The target is a DUF3168 domain-containing protein from Betaproteobacteria, and the sequence shown may be a single domain of it. Its binding site combines a loop of small residues, a patch rich in aspartate and the largely nonpolar face of a helix.

Target sequence: MAASVFELIMARVHAVLLAGSTAAGTHVFRGRDDAFGDDELDAINVRRADSGGDVLTSNGERHQLAFTLTCMAAGDDWETAVDALHMQAHALLLADAVIAAKGKGLRLLSTDLQNDSADRVRGRLTARYQIQILVRPGDFSVAT

Starting sequence of the 89-residue minibinder: QLAEELSPEERARQVRKYRRRKQQLQQELQQAQAQRRQQRQQGQGQGQQQRRRRTEERIRRLRKELTAAFAMAMYFAYGGAAYAYLLSQ

Backbone model:
């Protein structure tokens, strides 16, 4: 059973960010639920969100894949650091030809900036993305 | 130098150069962050506070240098106009 095009895009997003030599280095995770230690920052956590779909013509269904990037940094300048980390990730994703071949209209929908506990100087920027995917009706393993 | 004026071979060389520089700077950043963590475990002395300040300044500098090297690598890989367009999205 081949992976769905949704999973192929998510795997590619993770791989691109992992290889991109961002400030997060190799600290790029997918679906990490556990808390991050100081030794794991700077970091990016990639998480798939809800998907939606429209029925188009007989040659394709349009679906929307949403996902988030959570960029995390520690230090007095963590706000500037997560902004820069997100800019690096954003550029890598928008430039990637494999993602562009599998979907259309990758775009940033929103960002949310949040400090963590007052005991530690650290925080996060969560960026929500959406990309449109055309697939054959009932077959999510083939993008059109 | 403008990326559009370079031959494909010259452009590829610049991309490799700045990708290597990114990797080196990222490794130095990780080392500085590890040093900061060790310093937080060593307690609160006057000399140790000065060392922590130097380490924080180094981290800020490395983040700026990494961002610049990242931008150069993207510029040579995708061209100046394409790079500026990507960052405006």
């Amino acid at each position: 059973m081949a992976a769905s095009v949704f999973e192929l895009i998510m795997a590619r997003v993770h791989a691109v960010l992992l290889a991109g030599s961002t400030a997060a280095g190799t600290h790029v995770f997918r679906g990490r639920d556990d808390a991050f230690g100081d030794d794991e920052l700077d970091a990016i956590n990639v998480r798939r969100a809800d998907s939606g779909g429209d029925v188009l013509t007989s040659n394709g269904e349009r679906h929307q894949l949403a996902f988030t990037l959570t960029c995390m940094a520690a230090g007095d300048d963590w706000e500037t650091a997560v902004d820069a980390l997100h800019m690096q990730a954003h550029a890598l994703l928008l430039a990637d030809a494999v993602i562009a071949a599998k979907g259309k209209g990758l775009r940033l929908l929103s960002t949310d900036l949040q400090n963590d506990s007052a005991d530690r100087v650290r925080g996060r920027l969560t960026a929500r993305y959406q990309i449109q995917i055309l697939v054959r009706p009932g077959d999510f393993s083939v993008a059109t | 130098q403008l990326a559009e004026e370079l031959s494909p071979e010259e452009r590829a060389r610049q991309v490799r150069k700045y990708r290597r520089r990114k990797q080196q700077l990222q490794q130095e950043l990780q080392q500085a962050q590890a040093q900061r963590r060790q310093q937080r475990q060593q307690g609160q002395g006057q000399g140790q506070q000065q060392r922590r300040r130097r380490t924080e300044e180094r981290i800020r500098r490395l983040r700026k240098e990494l961002t610049a090297a990242f931008a150069m690598a993207m510029y040579f890989a995708y061209g100046g106009a394409a790079y500026a367009y990507l960052l405006s999205q």

All structures and binding effects here are model predictions, and experiments might show otherwise.

The binder's first helix runs along the target's Gly20–Gly25 loop and reaches Asp38, Asp39 and Asp42. Its second helix extends from target Asp77 to the helical face around Gln88 and Leu92, and its third touches Leu94 and Ala95. Every mutation is in the binder, and each mutant is compared with the parent sequence, the best design up to that point.

Gln26Asn yields a binder predicted to grip the target less firmly than the parent sequence. Gln26, in the first helix, rests against target Gly25, whereas the shorter asparagine hydrogen-bonds to the backbone of target Thr22. The new bond apparently does not make up for the lost reach.

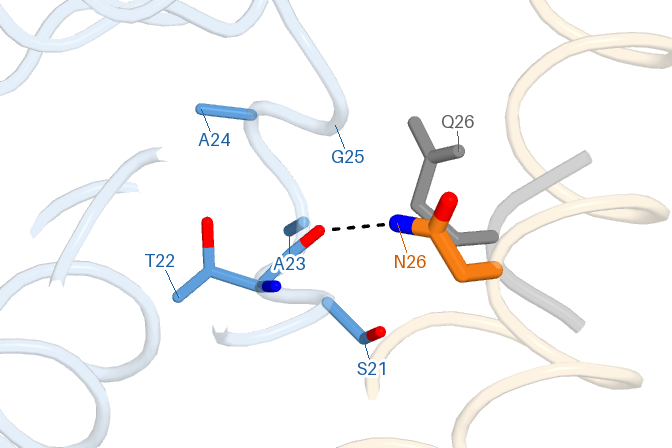
Gln26Asn beside target Ser21 to Gly25, with the old side chain gray, the new one orange and target residues blue. Here and below, any dashes link polar atoms that lie close in one sampled model; only those that persist from model to model count as bonds in the text.

Predicted binding after Lys22Arg, Arg37Gln and Phe70Tyr together is weaker. Arg22 only grazes the target loop, where lysine bonded to the Gly20 backbone, and Gln37 keeps contact with target Asp39 but loses the bond to the Asp38 backbone. Tyr70 now bonds to target Gly20. The cost cannot be divided among the three from this mutant alone.

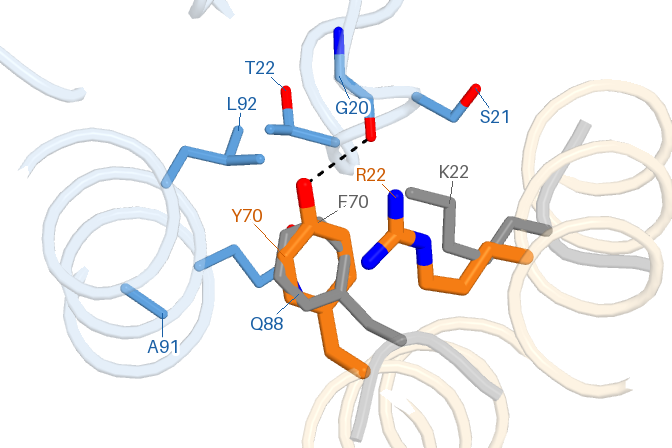
Phe70Tyr and Lys22Arg with target Gly20, Ser21, Thr22, Gln88 and Leu92.

If Gln26Asp, Leu29Phe and Gln33Leu are applied, binding is expected to fall sharply. Asp26 no longer rests on target Gly25, Phe29 spreads from target Ala23 to Asp42, and Leu33 cannot form the hydrogen bond that glutamine made to Asp42. Surrounding that carboxylate with nonpolar groups may be part of the penalty.

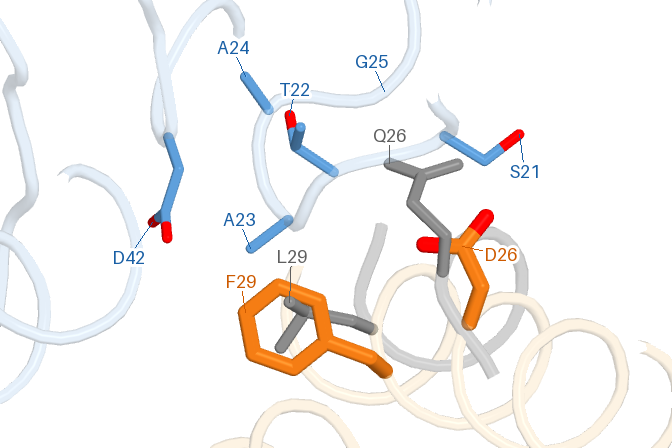
Gln26Asp and Leu29Phe with target Thr22, Ala23, Gly25 and Asp42.

Leu87Lys gives a mutant modelled to hold the target about as firmly as the parent sequence. In the third helix, leucine only brushes target Met87 and Ala91, and lysine finds no lasting partner, so little seems to be at stake.

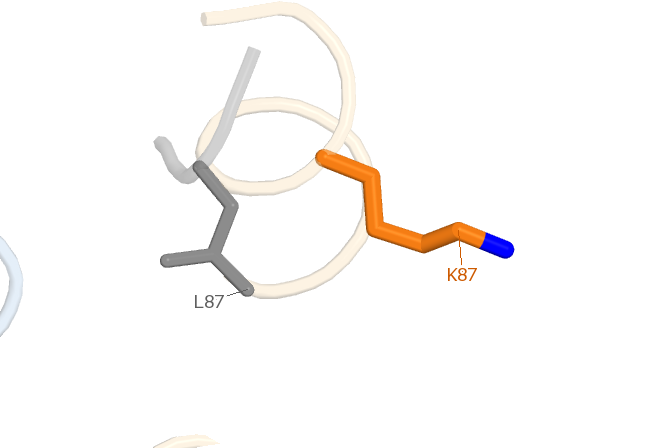
Leu87Lys, with the old binder overlaid on the new pose and no target residue near enough to draw.

Computed binding after Phe70Tyr alone is weaker. This second-helix ring lies against target Thr22, Gln88 and Leu92, and the added hydroxyl bonds to the backbone of Gly20 and Thr22. However, binder Lys22 loses its own bond to Gly20, and binder Arg63 loses its links to target Asp77 and Ala74. The hydroxyl may displace existing interactions more than it adds to them.

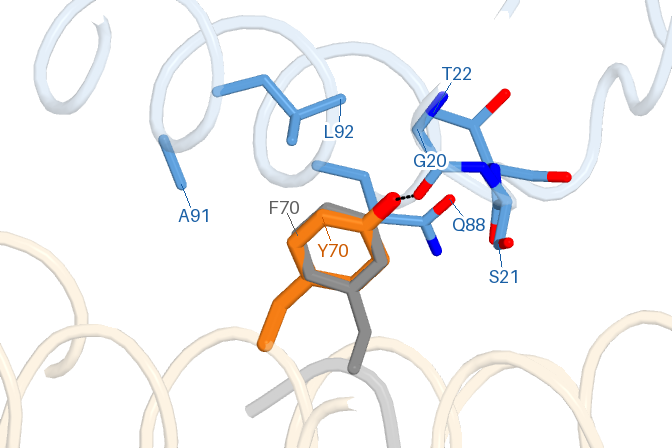
Phe70Tyr among target Gly20, Ser21, Thr22, Gln88 and Leu92.

With Gln23Asn, Arg63Asp and Leu86Val, predicted binding drops steeply, and no reliable binding arrangement emerges. In the parent sequence, Arg63 forms salt bridges with target Asp42 and Asp77, Leu86 touches target Leu94 and Ala95, and Gln23 is marginal. Placing a negative charge between aspartates is the likeliest cause, although it is not tested separately.

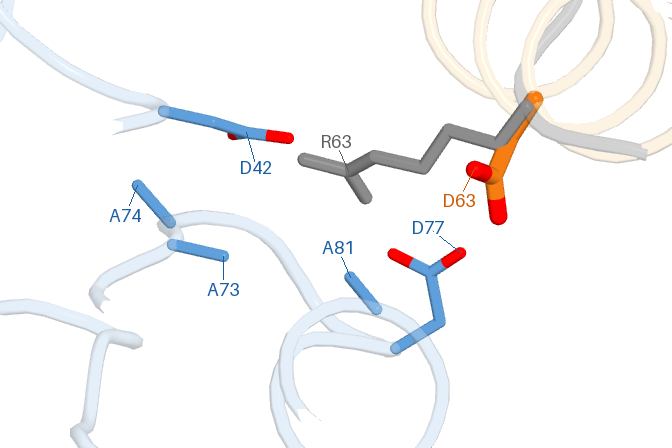
Arg63Asp, overlaid on the earlier design's pose, with target Asp42, Ala74, Asp77 and Ala81.

Leu29Arg produces a binder expected to grip far less firmly, and its placement on the target becomes uncertain. Leucine makes a nonpolar contact with target Ala23. A long, charged side chain may fit poorly there despite the nearby Asp42, but no dependable contacts are available to confirm this.

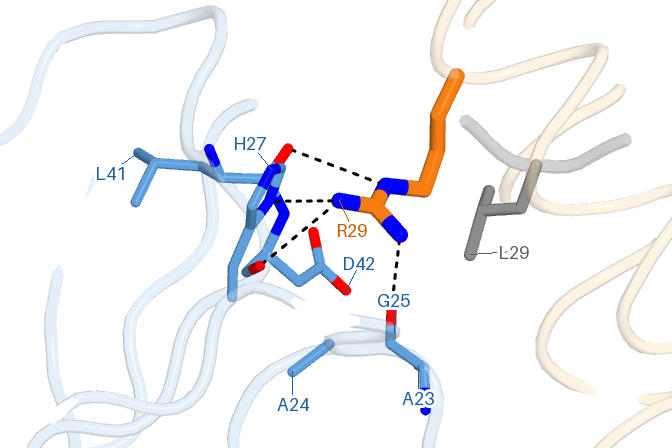
Leu29Arg near target Ala23, Gly25, Leu41 and Asp42.

Modelled binding after Arg37Lys, Arg40Gln and Phe70Trp is about the same. Lys37 forms a salt bridge with target Asp39, while Gln40 gives up the one with Asp38. Trp70 retains the ring's contacts and bonds to the target Ser21 backbone, as binder Lys22 loses its hold on that loop. Gains and losses may cancel, and the parent sequence is retained.

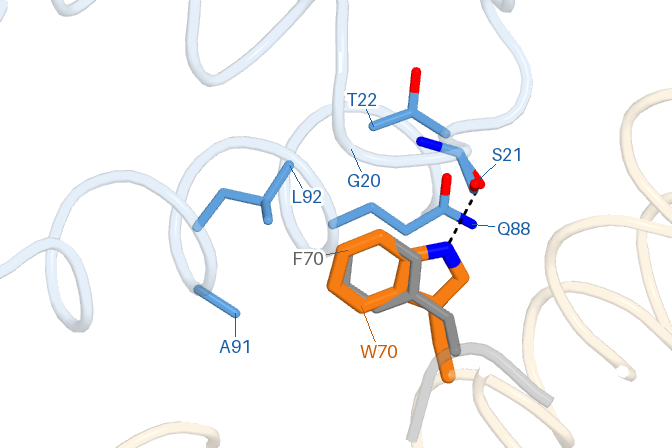
Phe70Trp with target Ser21, Thr22, Gln88 and Leu92.

If Thr67Leu is applied, binding is predicted to stay roughly flat. This second-helix position exchanges a hydrogen bond to target Gln88 for nonpolar contact with target Met87, apparently an even trade.

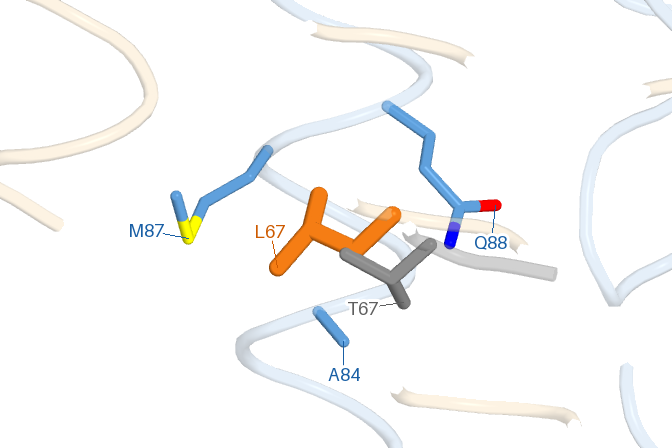
Thr67Leu facing target Ala84, Met87 and Gln88.

Glu56Asn yields a binder whose computed grip is essentially unchanged. Neither side chain engages the target consistently, and removing a negative charge near target Asp76 brings no evident benefit. Binder Arg63 loses its bond to the target Ala74 backbone, as it does with Leu87Lys and Thr67Leu, so that bond seems dispensable.

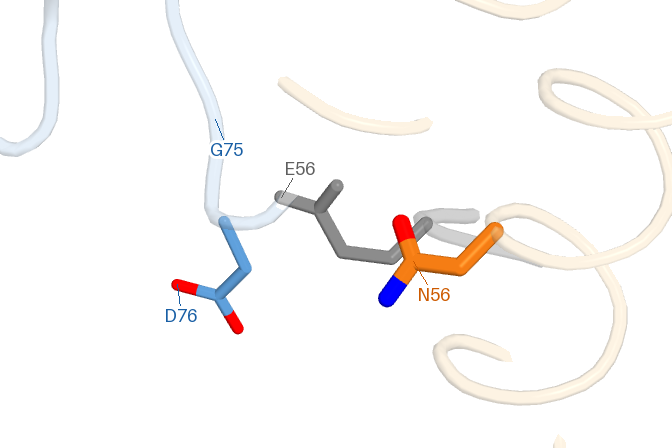
Glu56Asn near target Gly75 and Asp76.

Predicted binding after Gln38Arg is also about the same. Neither residue at this first-helix position holds the target, so the added positive charge has no partner despite the acidic site.

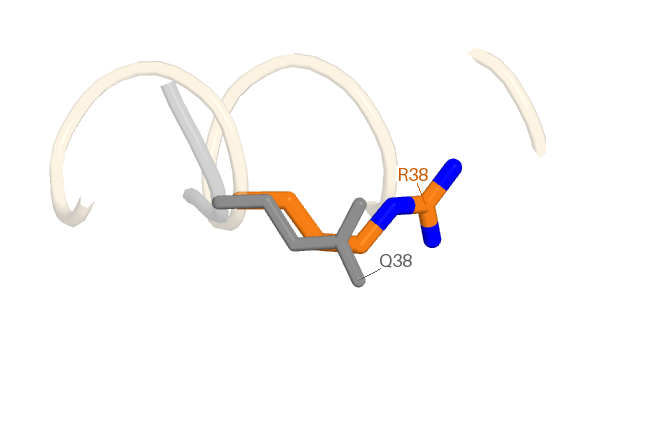
Gln38Arg, with no target residue near enough to draw.

If Arg63Trp is applied, modelled binding goes down greatly. Tryptophan hydrogen-bonds to target Asp42 and lies against Asp77 and Ala81, but cannot reproduce arginine's salt bridges. Binder Arg40 also loses its bridge to target Asp38. Filling the space is apparently no substitute for a positive charge.

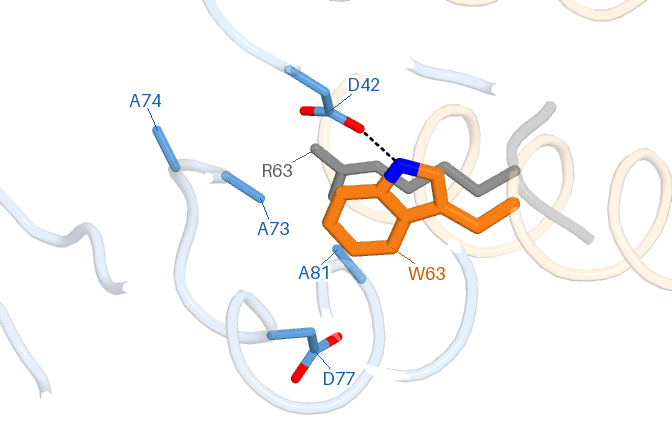
Arg63Trp among target Asp42, Ala74, Asp77 and Ala81.

Arg63Ile gives a binder predicted to hold far less firmly, with no trustworthy bound arrangement. Isoleucine offers target Asp42 and Asp77 neither charge nor a side-chain hydrogen bond. Together with the tryptophan and aspartate mutants, this suggests that the charge pairing anchors the interface.

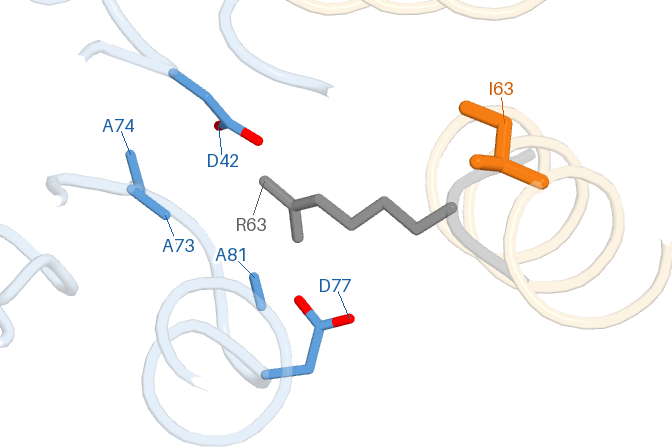
Arg63Ile, overlaid on the earlier design's pose, with target Asp42, Ala74, Asp77 and Ala81.

Computed binding after Arg37Val, Thr67Leu and Ala77Lys is stronger, and this mutant becomes the parent sequence. Val37 sits against target Asp38 and Asp39 without arginine's backbone bond, Leu67 covers target Ala84 and Met87, and Lys77, like the alanine before it, has no persistent contact. Binder Leu66 and Phe70 gain contact with target Gln88 and Ser21, respectively. Closer packing may contribute, but Thr67Leu alone is neutral and the other mutations are not isolated, so none can take the credit.

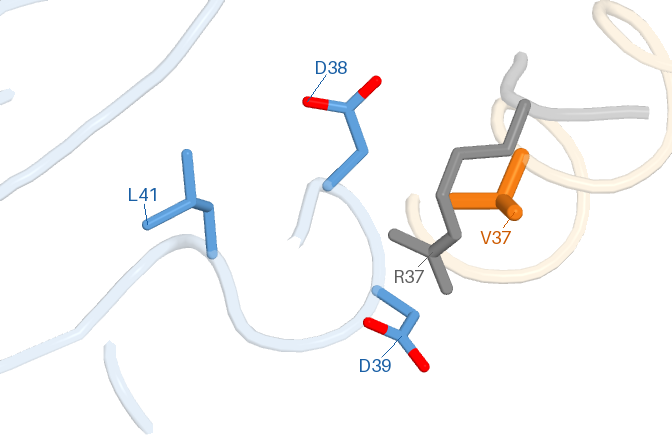
Arg37Val beside target Asp38, Asp39 and Leu41.

If Gln49Glu is applied to this new parent sequence, binding is expected to remain about level. The position lies in the second helix away from the interface, and neither residue makes a stable target contact.

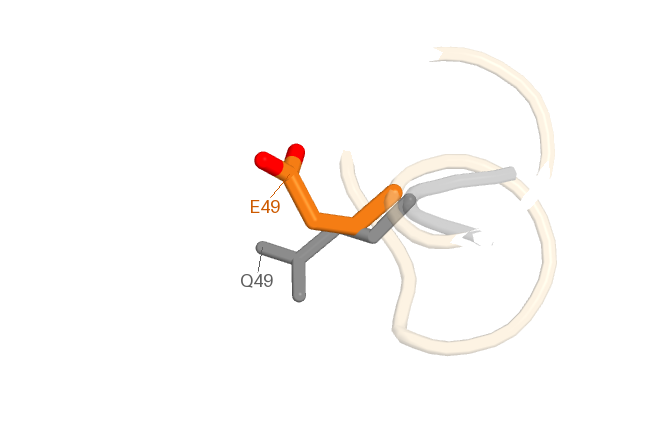
Gln49Glu, with no target residue near enough to draw.

Lys22His, Val37Tyr and Leu87Ile together yield a binder modelled to grip less firmly. His22 bonds to the target Ser21 backbone and touches Thr22, engaging the loop more than lysine does in the parent sequence. Tyr37, however, only skims target Asp38, and Ile87 has no steady partner. Binder Leu66 and Leu67 also lose contact with target Gln88 and Ala84, respectively. Lost packing may outweigh the gain at the loop.

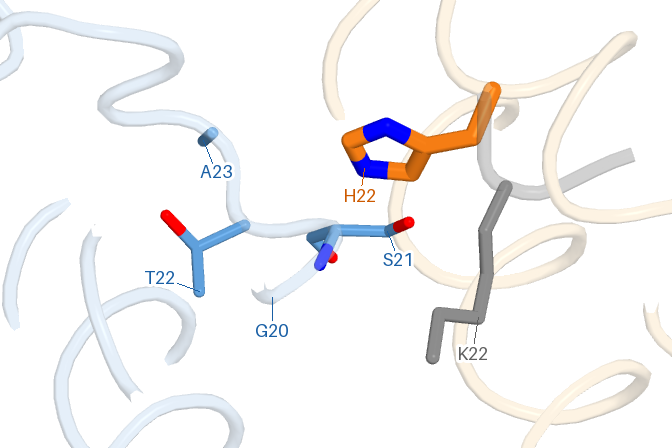
Lys22His against target Gly20, Ser21, Thr22 and Ala23.

Predicted binding after Tyr78Thr is little changed. The smaller threonine gives up tyrosine's contact with target Ala95, suggesting that this edge of the interface contributes little.

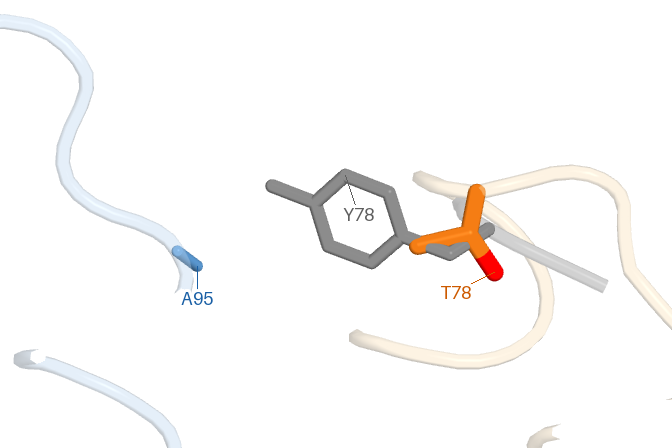
Tyr78Thr beside target Ala95.

If Gln33His, Arg60Lys and Phe70Tyr are applied, computed binding falls steeply and the complex can no longer be modelled with confidence. The mutations alter Gln33, which bonds to target Asp42, Arg60, which leans on target Asp77, and the ring against target Leu92. Phe70Tyr is unfavorable alone in the starting sequence, but its share of this larger loss is unknown.

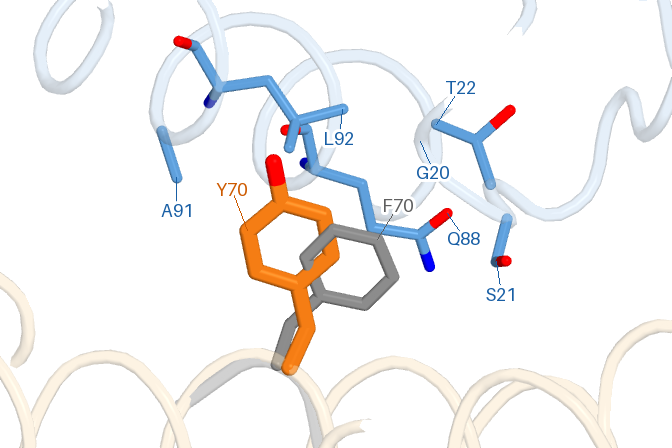
Phe70Tyr, overlaid on the earlier design's pose, with target Gly20, Thr22, Gln88 and Leu92.

Leu66Phe yields a binder predicted to grip more firmly than the parent sequence, and it is carried forward. Phenylalanine meets the same target residues as leucine, Thr22, Ala23 and Gln88, and its broader ring may fill the space between loop and helix more fully. Binder Lys22 and Gln26 gain hydrogen bonds to the loop backbone, although binder Leu29 and Leu67 lose contact with target Ala23 and Met87, respectively.

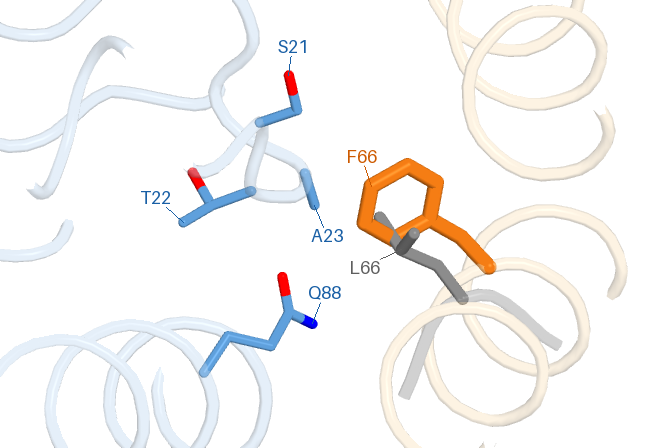
Leu66Phe among target Ser21, Thr22, Ala23 and Gln88.

The best design overall carries Arg37Val, Leu66Phe, Thr67Leu and Ala77Lys. It is predicted to bind far better than the starting sequence, with a confidently modelled interface.

Final sequence: QLAEELSPEERARQVRKYRRRKQQLQQELQQAQAQRVQQRQQGQGQGQQQRRRRTEERIRRLRKEFLAAFAMAMYFKYGGAAYAYLLSQ

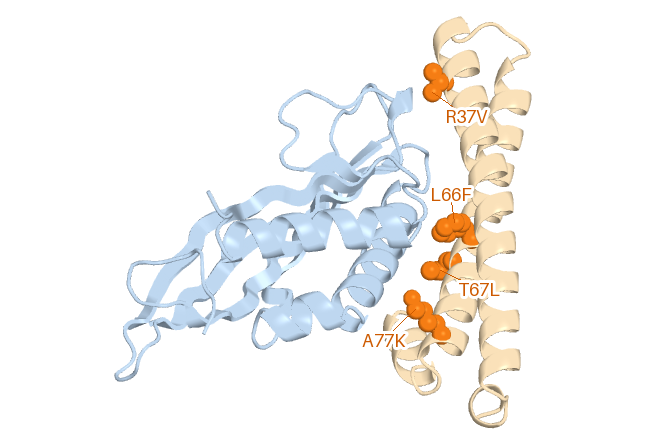
The final complex, with the target pale blue, the binder pale orange and side chains that differ from the start shown as orange spheres.

The predictions favor a binder that combines a charged anchor with nonpolar packing. Arginine at position 63 pairs with target Asp42 and Asp77, while phenylalanines at 66 and 70 cover the surface from Thr22 and Ala23 to Gln88 and Leu92. Leu67 and Met74 extend this contact along the target helix. On the binder's first helix, Lys22 and Gln26 supply hydrogen bonds to the target loop backbone, and Gln33 bonds to Asp42. Val37 and Lys77 are supported only in combination with Leu67.

The predictions disfavor neutral or acidic residues at binder position 63, arginine at 29, a shorter side chain at 26 and tyrosine at 70, even where the replacement forms a new hydrogen bond. Binder positions 38, 49, 56, 78 and 87 tolerate the single mutations tried and appear to offer the most freedom.